An arginine among many positive charges is the most distinctive feature of this site. It belongs to the CYTH domain-containing protein from Diptera, whose fold family is known for binding phosphate-rich ligands with basic residues. A 63-residue minibinder has to live with that charge, and with the oily patches beside it.

Target sequence: MSQPDSRNVEVKARLGSDENFNRCVEIAKKICSSEGEIIKQHDVFFNATKGRLKLRFLENTPSQLVQYSRPDTEGAKLSCFKILEVTEPELLKTILDESIGTKGVVKKTRMLFWYNQTRIHLDKVEDLGNFFELEVCLRPEQQVEEGTKIANELVEIFKINQEDLIAEEARRGLIKSRESDAQGLTGFKDPHR
Starting binder sequence: MRRKITKEEAEEMYRILKKYGNLLDSEEEYKKYADAFENFDPDDEEINEILYEFMDKITDEIL

Structure prediction before any mutation:
């Protein structure tokens, strides 16, 4: 018995100001011909030996236990995940917290739009601010490159600046040739010695 | 290259480290970022890069 992973190609970006967030909302409404869906999410993250594990509490749909991984790559990232709908999420939270421990809690309000096979998320994240996210839901026969092309076209439509894309190790190779290659150059100091 | 981080922005980022730092992979990683915040100098390009690295990493973990 195996449960195949679902695959999304994801792009994430900082939006910063509410003005830029609202600009993106208006673009999403136009291209999707929709007012969007507002979803409040309360994510509880647990320790895991493989990948990431979270329990997502939702108000209007069943809560979900999600196991996922995101290998670091340039640009759009592939996310591989398994989802289990949960009928008793508060009990499951207690079981997991007491058994493996909780890493943290994240709260967000999401505006969701669908554009063809792509979920478009416009998120207000508690403590962190405003974000843009694309999830291109790959069909089994589609290659990652096709999903990346779809994501990049939407990034252009929303006029997302490259500098606002949330990181990956884009400059991993050549930048490491700086004259100071010692970790001590970072100026680590103990102010309490 | 990203702009210089102001002192007020660094203080905000440090509050994020204190609240969400358990999402980082190790105590060593946490200490690296904490030391950079405690020695923050807006004119130190390498400290600015470490703080941006933190924000990218923590945001990716949360989203």
């Amino acid at each position: 018995m195996s449960q195949p992973d679902s695959r999304n190609v994801e792009v994430k970006a900082r939006l910063g100001s509410d003005e830029n967030f609202n600009r993106c909302v208006e673009i999403a409404k136009k291209i999707c011909s929709s007012e969007g869906e507002i979803i409040k999410q309360h994510d509880v993250f647990f320790n895991a030996t493989k990948g990431r594990l979270k329990l997502r509490f939702l108000e209007n749909t069943p809560s979900q236990l999600v196991q996922y991984s995101r290998p670091d790559t340039e640009g759009a990232k592939l996310s591989c995940f398994k989802i289990l709908e949960v009928t008793e999420p508060e009990l499951l939270k207690t079981i997991l917290d007491e058994s493996i421990g909780t890493k943290g809690v994240v709260k967000k309000t999401r505006m969701l739009f669908w554009y063809n096979q792509t979920r478009i998320h416009l998120d207000k994240v508690e403590d962190l601010g405003n974000f843009f996210e694309l999830e291109v839901c790959l069909r089994p026969e589609q290659q990652v490159e096709e999903g990346t092309k779809i994501a990049n076209e939407l990034v252009e439509i929303f006029k997302i600046n490259q500098e606002d894309l949330i990181a990956e190790e884009a400059r991993r190779g050549l930048i490491k040739s700086r004259e100071s290659d010692a970790q001590g150059l970072t100026g680590f100091k103990d102010p309490h010695r | 290259m990203r702009r210089k981080i102001t002192k007020e922005e660094a203080e905000e980022m440090y509050r994020i480290l204190k609240k969400y730092g358990n999402l980082l992979d190790s105590e060593e990683e946490y200490k690296k970022y904490a030391d950079a915040f405690e020695n923050f100098d807006p004119d130190d390009e390498e400290i600015n890069e470490i703080l941006y690295e933190f924000m990218d990493k923590i945001t990716d973990e949360i989203l």

That arginine is the target's R14. Around it lie K12, R52, K77 and K103, with the oily F45, V106, L128, F131 and I166, and one useful acid, D127. The starting binder covers them with helix 1, helix 3 and its C-terminal end. The poses and outcomes here are all computed; none has been measured in a laboratory. Each mutant is compared with the reference, the best design so far, and a mutant that ranks better becomes the new reference.

Problem: The first mutant carries the mutations D35I in helix 2 and M55F in helix 3. Does a larger, aromatic side chain at 55 help?

Solution: It brings a predicted loss. Binder M55 makes a backbone H-bond to target R14; F55 lies against R14 instead, and neighbouring D56 loses its salt bridge with that arginine. Residue 35 has no steady target contact either way. Losing a charge pair probably costs more than the new ring contact returns.

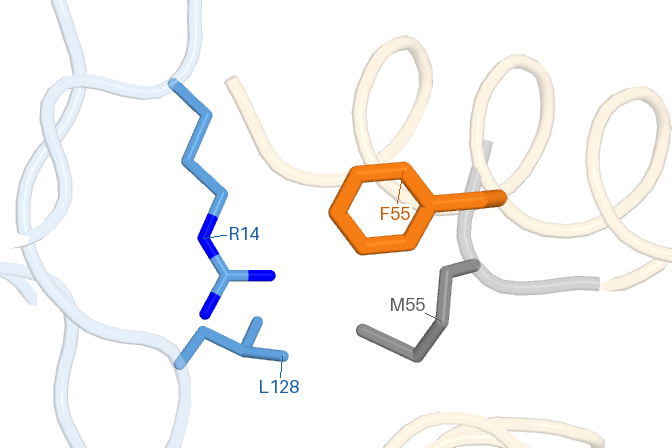
M55F beside target R14 and L128, with the old side chain in gray, the new one in orange and the target in blue. Throughout, dashed lines are the polar contacts of just the one model drawn; the description keeps to bonds found in a majority of the models.

Problem: Next come M1Q, in the N-terminal loop, and T59Y, in helix 3. Can a ring with a hydroxyl replace a small threonine?

Solution: The modelled interaction gets weaker. T59 touches target F131 and I166; Y59 keeps both and adds R14, but the pose shifts and M55 loses its backbone H-bond to R14. Residue 1 touches nothing steadily before or after. The bulk of tyrosine may be what this spot cannot absorb.

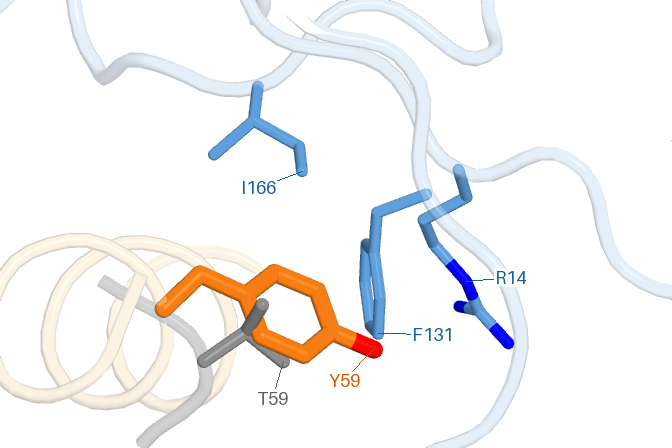
T59Y beside target R14, F131 and I166.

Problem: What follows from L23D in helix 1 together with E46R in helix 3?

Solution: A large predicted loss: the model no longer settles on a reliable pose. In the reference, L23 sits against target F45 and K103, while E46 has no steady contact. An acid could in principle attract K103, but it is a poor partner for F45, which is a likely reason for the failure.

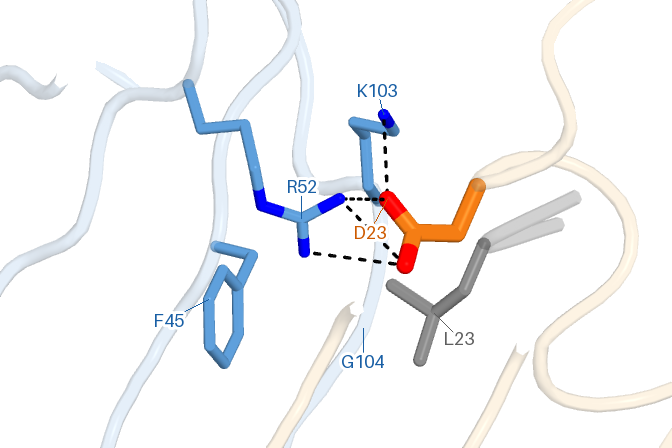
L23D beside target F45, R52, K103 and G104.

Problem: M55Q in helix 3 is paired with L63Y at the C-terminal end. Both new side chains can form H-bonds. Is that an advantage?

Solution: No, the mutant is predicted to bind less well, despite a richer set of contacts. Q55 keeps the backbone H-bond to R14 and adds a side-chain one. Y63 keeps L63's contacts with K12 and F131, reaches K108, D123 and V125, and H-bonds to D123. The pose shifts, but the contacts do not explain the loss.

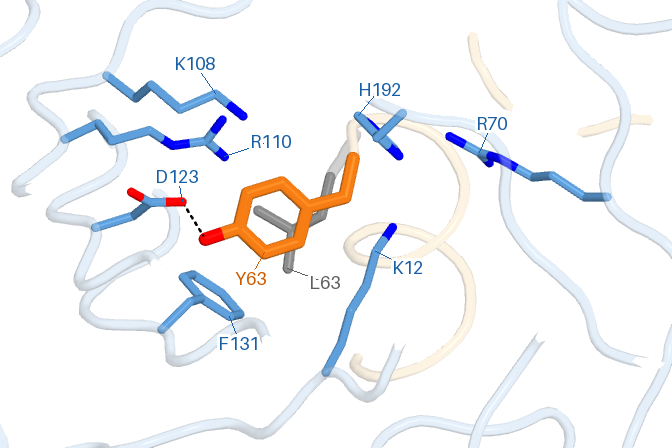
L63Y beside target K12, R70, K108, R110, D123, F131 and H192.

Problem: Now I16Y in helix 1 joins M55E in helix 3, which places an acid near R14. Does the opposite charge pay off?

Solution: The predicted loss is large, and no trustworthy pose remains. I16 had rested on target L128, and M55 had held R14 through its backbone. Opposite charge alone would favor E55, so the cause stays open; the polar, bulkier Y16 may share the blame.

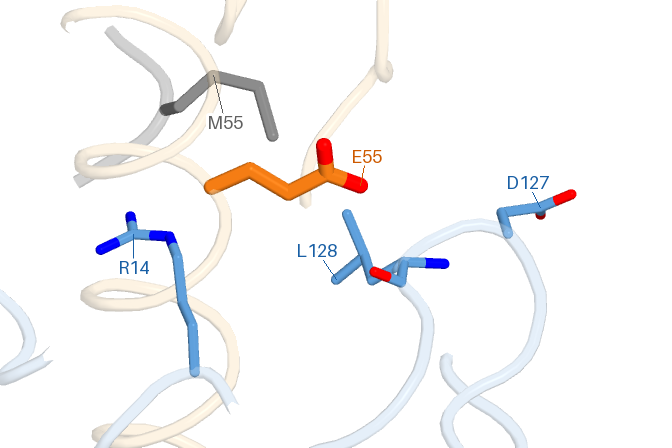
M55E laid onto the earlier design's pose, beside target R14, D127 and L128.

Problem: E46D and M55H both fall in helix 3. The first shortens an acid; the second brings in a polar ring. What changes?

Solution: The modelled interaction weakens. H55 swaps the backbone H-bond to R14 for a side-chain one and lies against that arginine. The pose shifts, and T59 loses I166. Residue 46 stays without steady contact. The lost oily contact is a plausible cost.

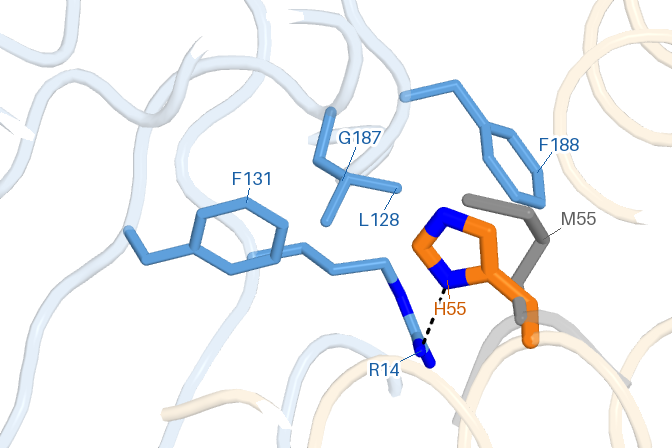
M55H beside target R14, L128, F131, G187 and F188.

Problem: N22K in helix 1 puts a positive charge near target K103, and T59I in helix 3 trades a hydroxyl for a branched, oily side chain. Which way does this mutant go?

Solution: It gives a predicted gain, and both mutations enter the reference. I59 keeps the contacts with F131 and I166, now through a fully oily side chain, which probably suits them better. K22 lies along K103, where N22 made only slight contact. Some contacts of K19, M55 and D56 disappear, and the two mutations cannot be credited separately.

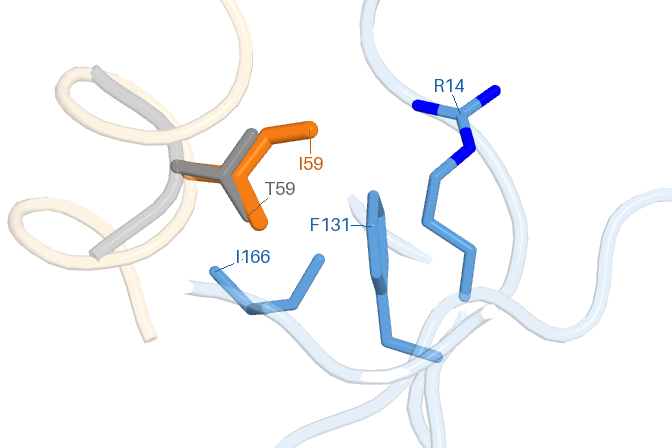
T59I beside target R14, F131 and I166.

Problem: R2N in the N-terminal loop and D60N in helix 3 each remove a charge. Is the interface better off without them?

Solution: It is not; a predicted loss follows. D60 forms salt bridges with target K12 and K77. N60 has none, although it gains H-bonds to R70 and A167. R2 sat near the similarly charged R171, and N2 has no steady contact. Neutralising the acid beside two lysines is the likelier harm.

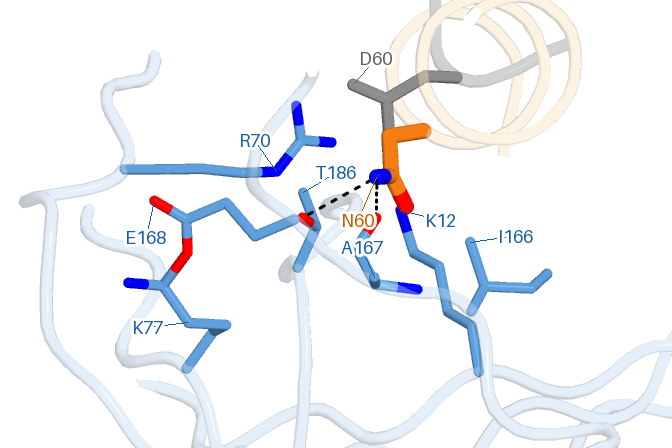
D60N beside target K12, R70, K77, I166, A167, E168 and T186.

Problem: What if the last two residues turn polar, with I62Q at the end of helix 3 and L63N after it?

Solution: The modelled interaction becomes much weaker. Q62 still touches V106 and L128 and adds an H-bond to K108. N63, however, gives up L63's contacts with K12 and F131 for H-bonds to K54 and K108. Polar bonds apparently do not repay the lost oily contact.

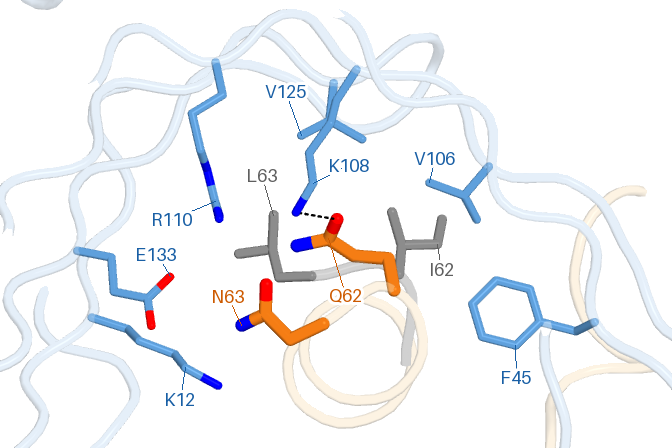
L63N and I62Q beside target K12, F45, V106, K108, R110, V125 and E133.

Problem: D25E, in the loop after helix 1, lengthens an acid, and L63I only reshapes an oily side chain. Are such gentle mutations harmless?

Solution: They still bring a predicted loss. D25 has a salt bridge with K103 that E25 does not keep, while I63 retains K12 and F131 and adds V125. The missing charge pair is the clearest candidate for the cost.

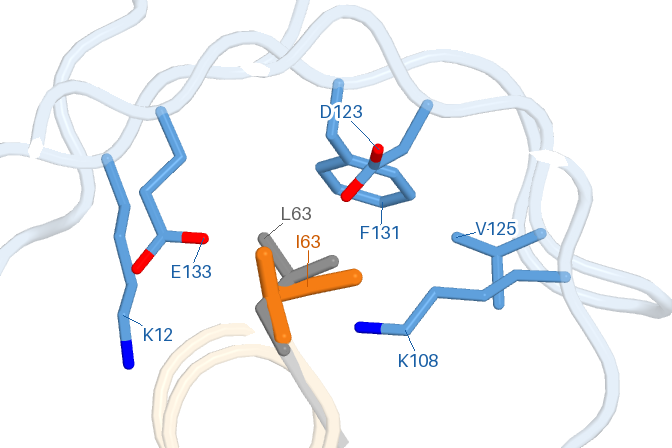
L63I beside target K12, K108, D123, V125, F131 and E133.

Problem: I62R brings a long positive side chain to the end of helix 3, and L63P a rigid residue to the C-terminus. How does the end of the binder respond?

Solution: Badly: the predicted loss is large. R62 leaves V106 and L128 for R171, another positive residue, and P63 has only faint contact with V66 and F81 in place of K12 and F131. The pose shifts, and D60 loses its salt bridge with K12. Placing a positive charge on an oily patch is a likely fault.

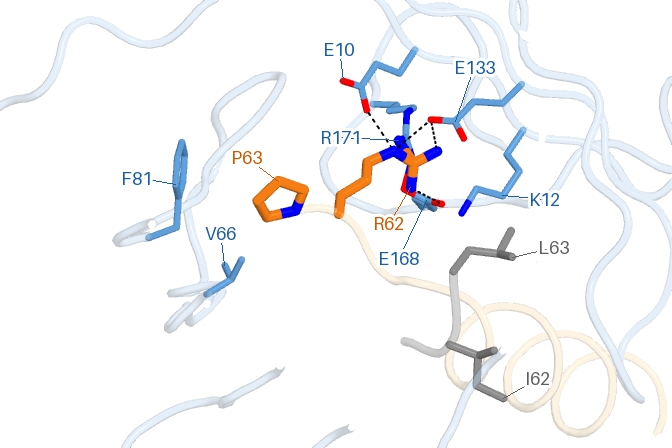
I62R and L63P, with the old binder laid onto the new pose, beside target E10, K12, V66, F81, E133, E168 and R171.

Problem: Helix 1 now takes Y20N and K22D, which remove a ring and reverse a charge. Can it still hold?

Solution: Apparently not. The loss is again large, and the pose can no longer be trusted. Y20 had covered V106 and D127 and H-bonded to D127; K22 had lain along K103. Asparagine has no ring to cover V106, which may matter most, though D22 changes at the same time.

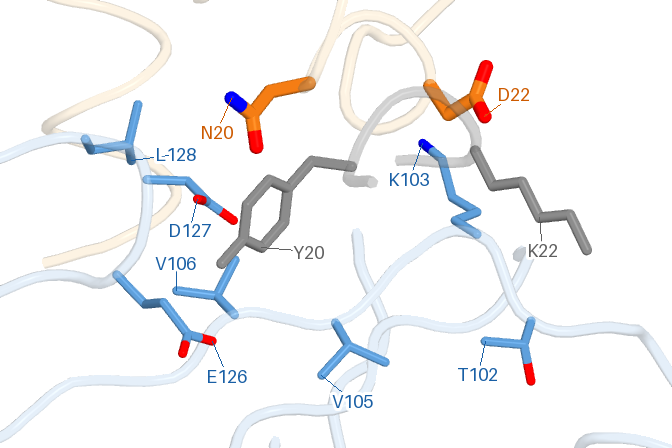
Y20N and K22D beside target T102, K103, V105, V106, E126, D127 and L128.

Problem: I59S makes a helix 3 position small and polar, while L63I returns in a new pairing. What is the result?

Solution: The mutant is predicted to be a weaker binder. S59 keeps F131 but loses I166, as expected of a shorter, polar side chain. I63 holds K12 and F131 and gains a backbone H-bond to K108, so the visible deficit is at 59.

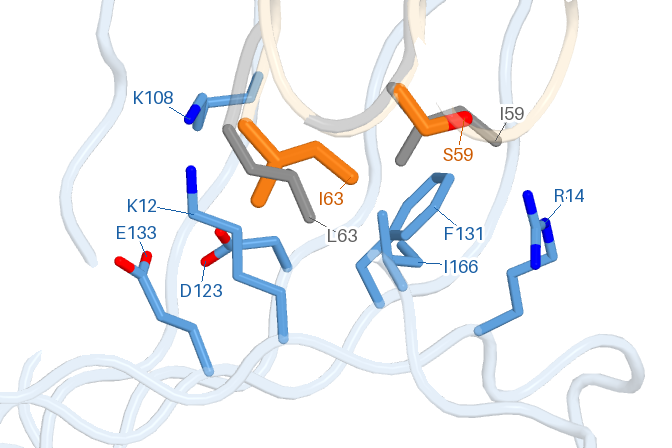
L63I and I59S beside target K12, R14, K108, D123, F131, E133 and I166.

Problem: I62M keeps an oily side chain, and L63E puts an acid at the C-terminus. Do the nearby lysines welcome it?

Solution: The prediction is a large loss. M62 still covers V106 and L128, but E63 drops K12 and F131, makes a backbone H-bond to R56 and ends up near target E133, an acid like itself. That repulsion, plus the lost oily contact, probably hurts.

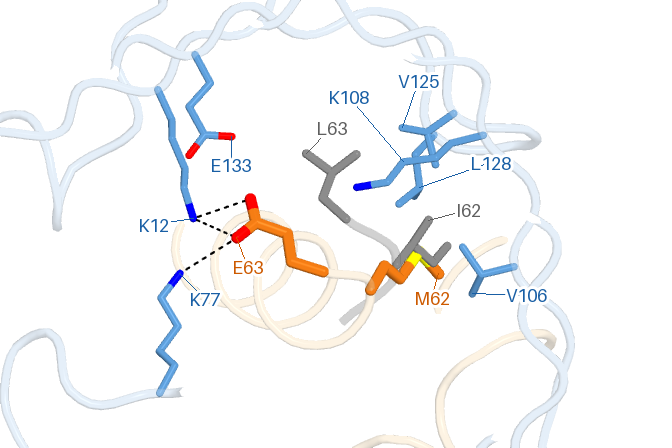
L63E and I62M beside target K12, K77, V106, K108, V125, L128 and E133.

Problem: Two acids go at once, through E12Y in helix 1 and E61I in helix 3, although E61 pairs with a target arginine. Is that trade worthwhile?

Solution: The model says yes: a predicted gain, and both mutations join the reference. E61 loses its salt bridge with R52, but I61 still covers R52, adds F45 and makes a backbone H-bond to Y68. D60 now pairs with R52. Y12's side chain H-bonds to the backbone of D127, which E12 hardly met. An oily residue facing F45 is a sensible fit, though the pose shifts and the credit is shared.

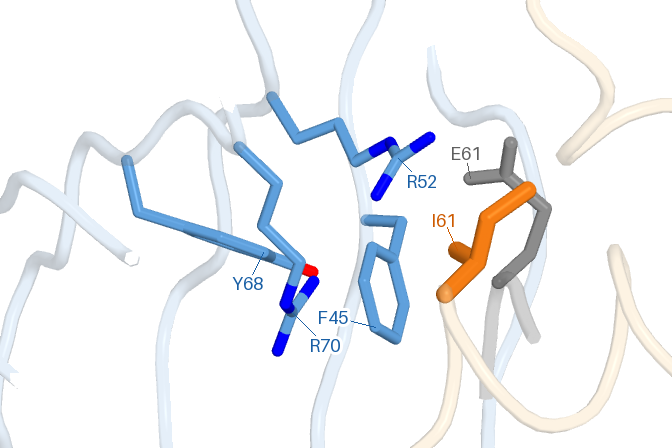
E61I beside target F45, R52, Y68 and R70.

Problem: Y20R offers helix 1 a positive charge near the target's acids, and E53L adds an oily side chain to helix 3. Does either help?

Solution: Together they weaken the modelled interaction. R20 loses V106 and D127, keeping only an H-bond to the backbone of E126. L53 gains R171 and I175, but the pose shifts and D60 loses its backbone H-bond to K12. As with asparagine, the missing ring at 20 is a plausible cause.

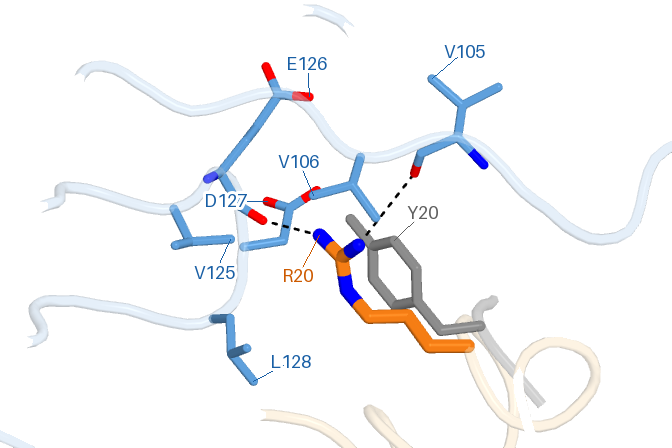
Y20R beside target V105, V106, V125, E126, D127 and L128.

Problem: Finally, K57R swaps one positive side chain for another, and I59F enlarges an oily one, both in helix 3. Is more oily surface better?

Solution: Far from it: the predicted loss is large. F59 keeps F131 and I166 and adds R14, L128 and F188, yet the pose shifts and D60 loses its salt bridge with R52. R57 stays near R52, as K57 did. Size is the likely problem at 59, since tyrosine fares poorly there too.

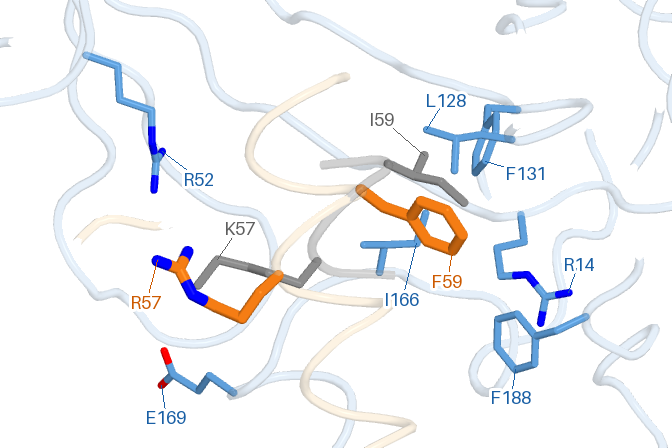
I59F and K57R beside target R14, R52, L128, F131, I166, E169 and F188.

The best design overall is therefore the reference carrying N22K, T59I, E12Y and E61I, predicted to be far better than the start.

Final binder sequence: MRRKITKEEAEYMYRILKKYGKLLDSEEEYKKYADAFENFDPDDEEINEILYEFMDKIIDIIL

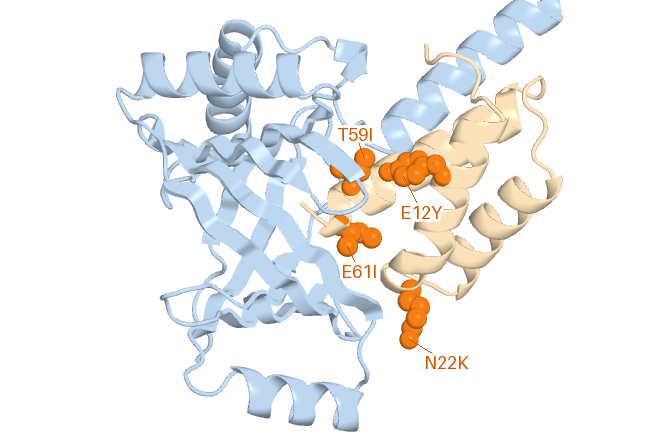
The whole final complex, with the target in pale blue, the binder in pale orange and the side chains that differ from the start as orange spheres.

What does this target want from a binder? The predictions favor oily side chains where the target is oily: L23 against F45 and K103, I59 against F131 and I166, I61 against F45, and I62 over V106 and L128. At 59 the fit looks narrow, with serine, tyrosine and phenylalanine all in losing mutants. L63 should stay leucine, because every replacement tried there ranks worse, even isoleucine. They also favor acids facing the basic residues: D56 toward R14, and D60 toward K12, R52, R70 and K77. On helix 1, Y20 belongs over V106 and D127, K19 pairs with D127, and Y12 adds an H-bond. M55 is best left alone, though its contacts do not say why. What to avoid is polar or charged residues at 23 and 63, arginine at 62, and extra bulk at 59. Every mutant carries two mutations, so these lessons about single positions remain inferences.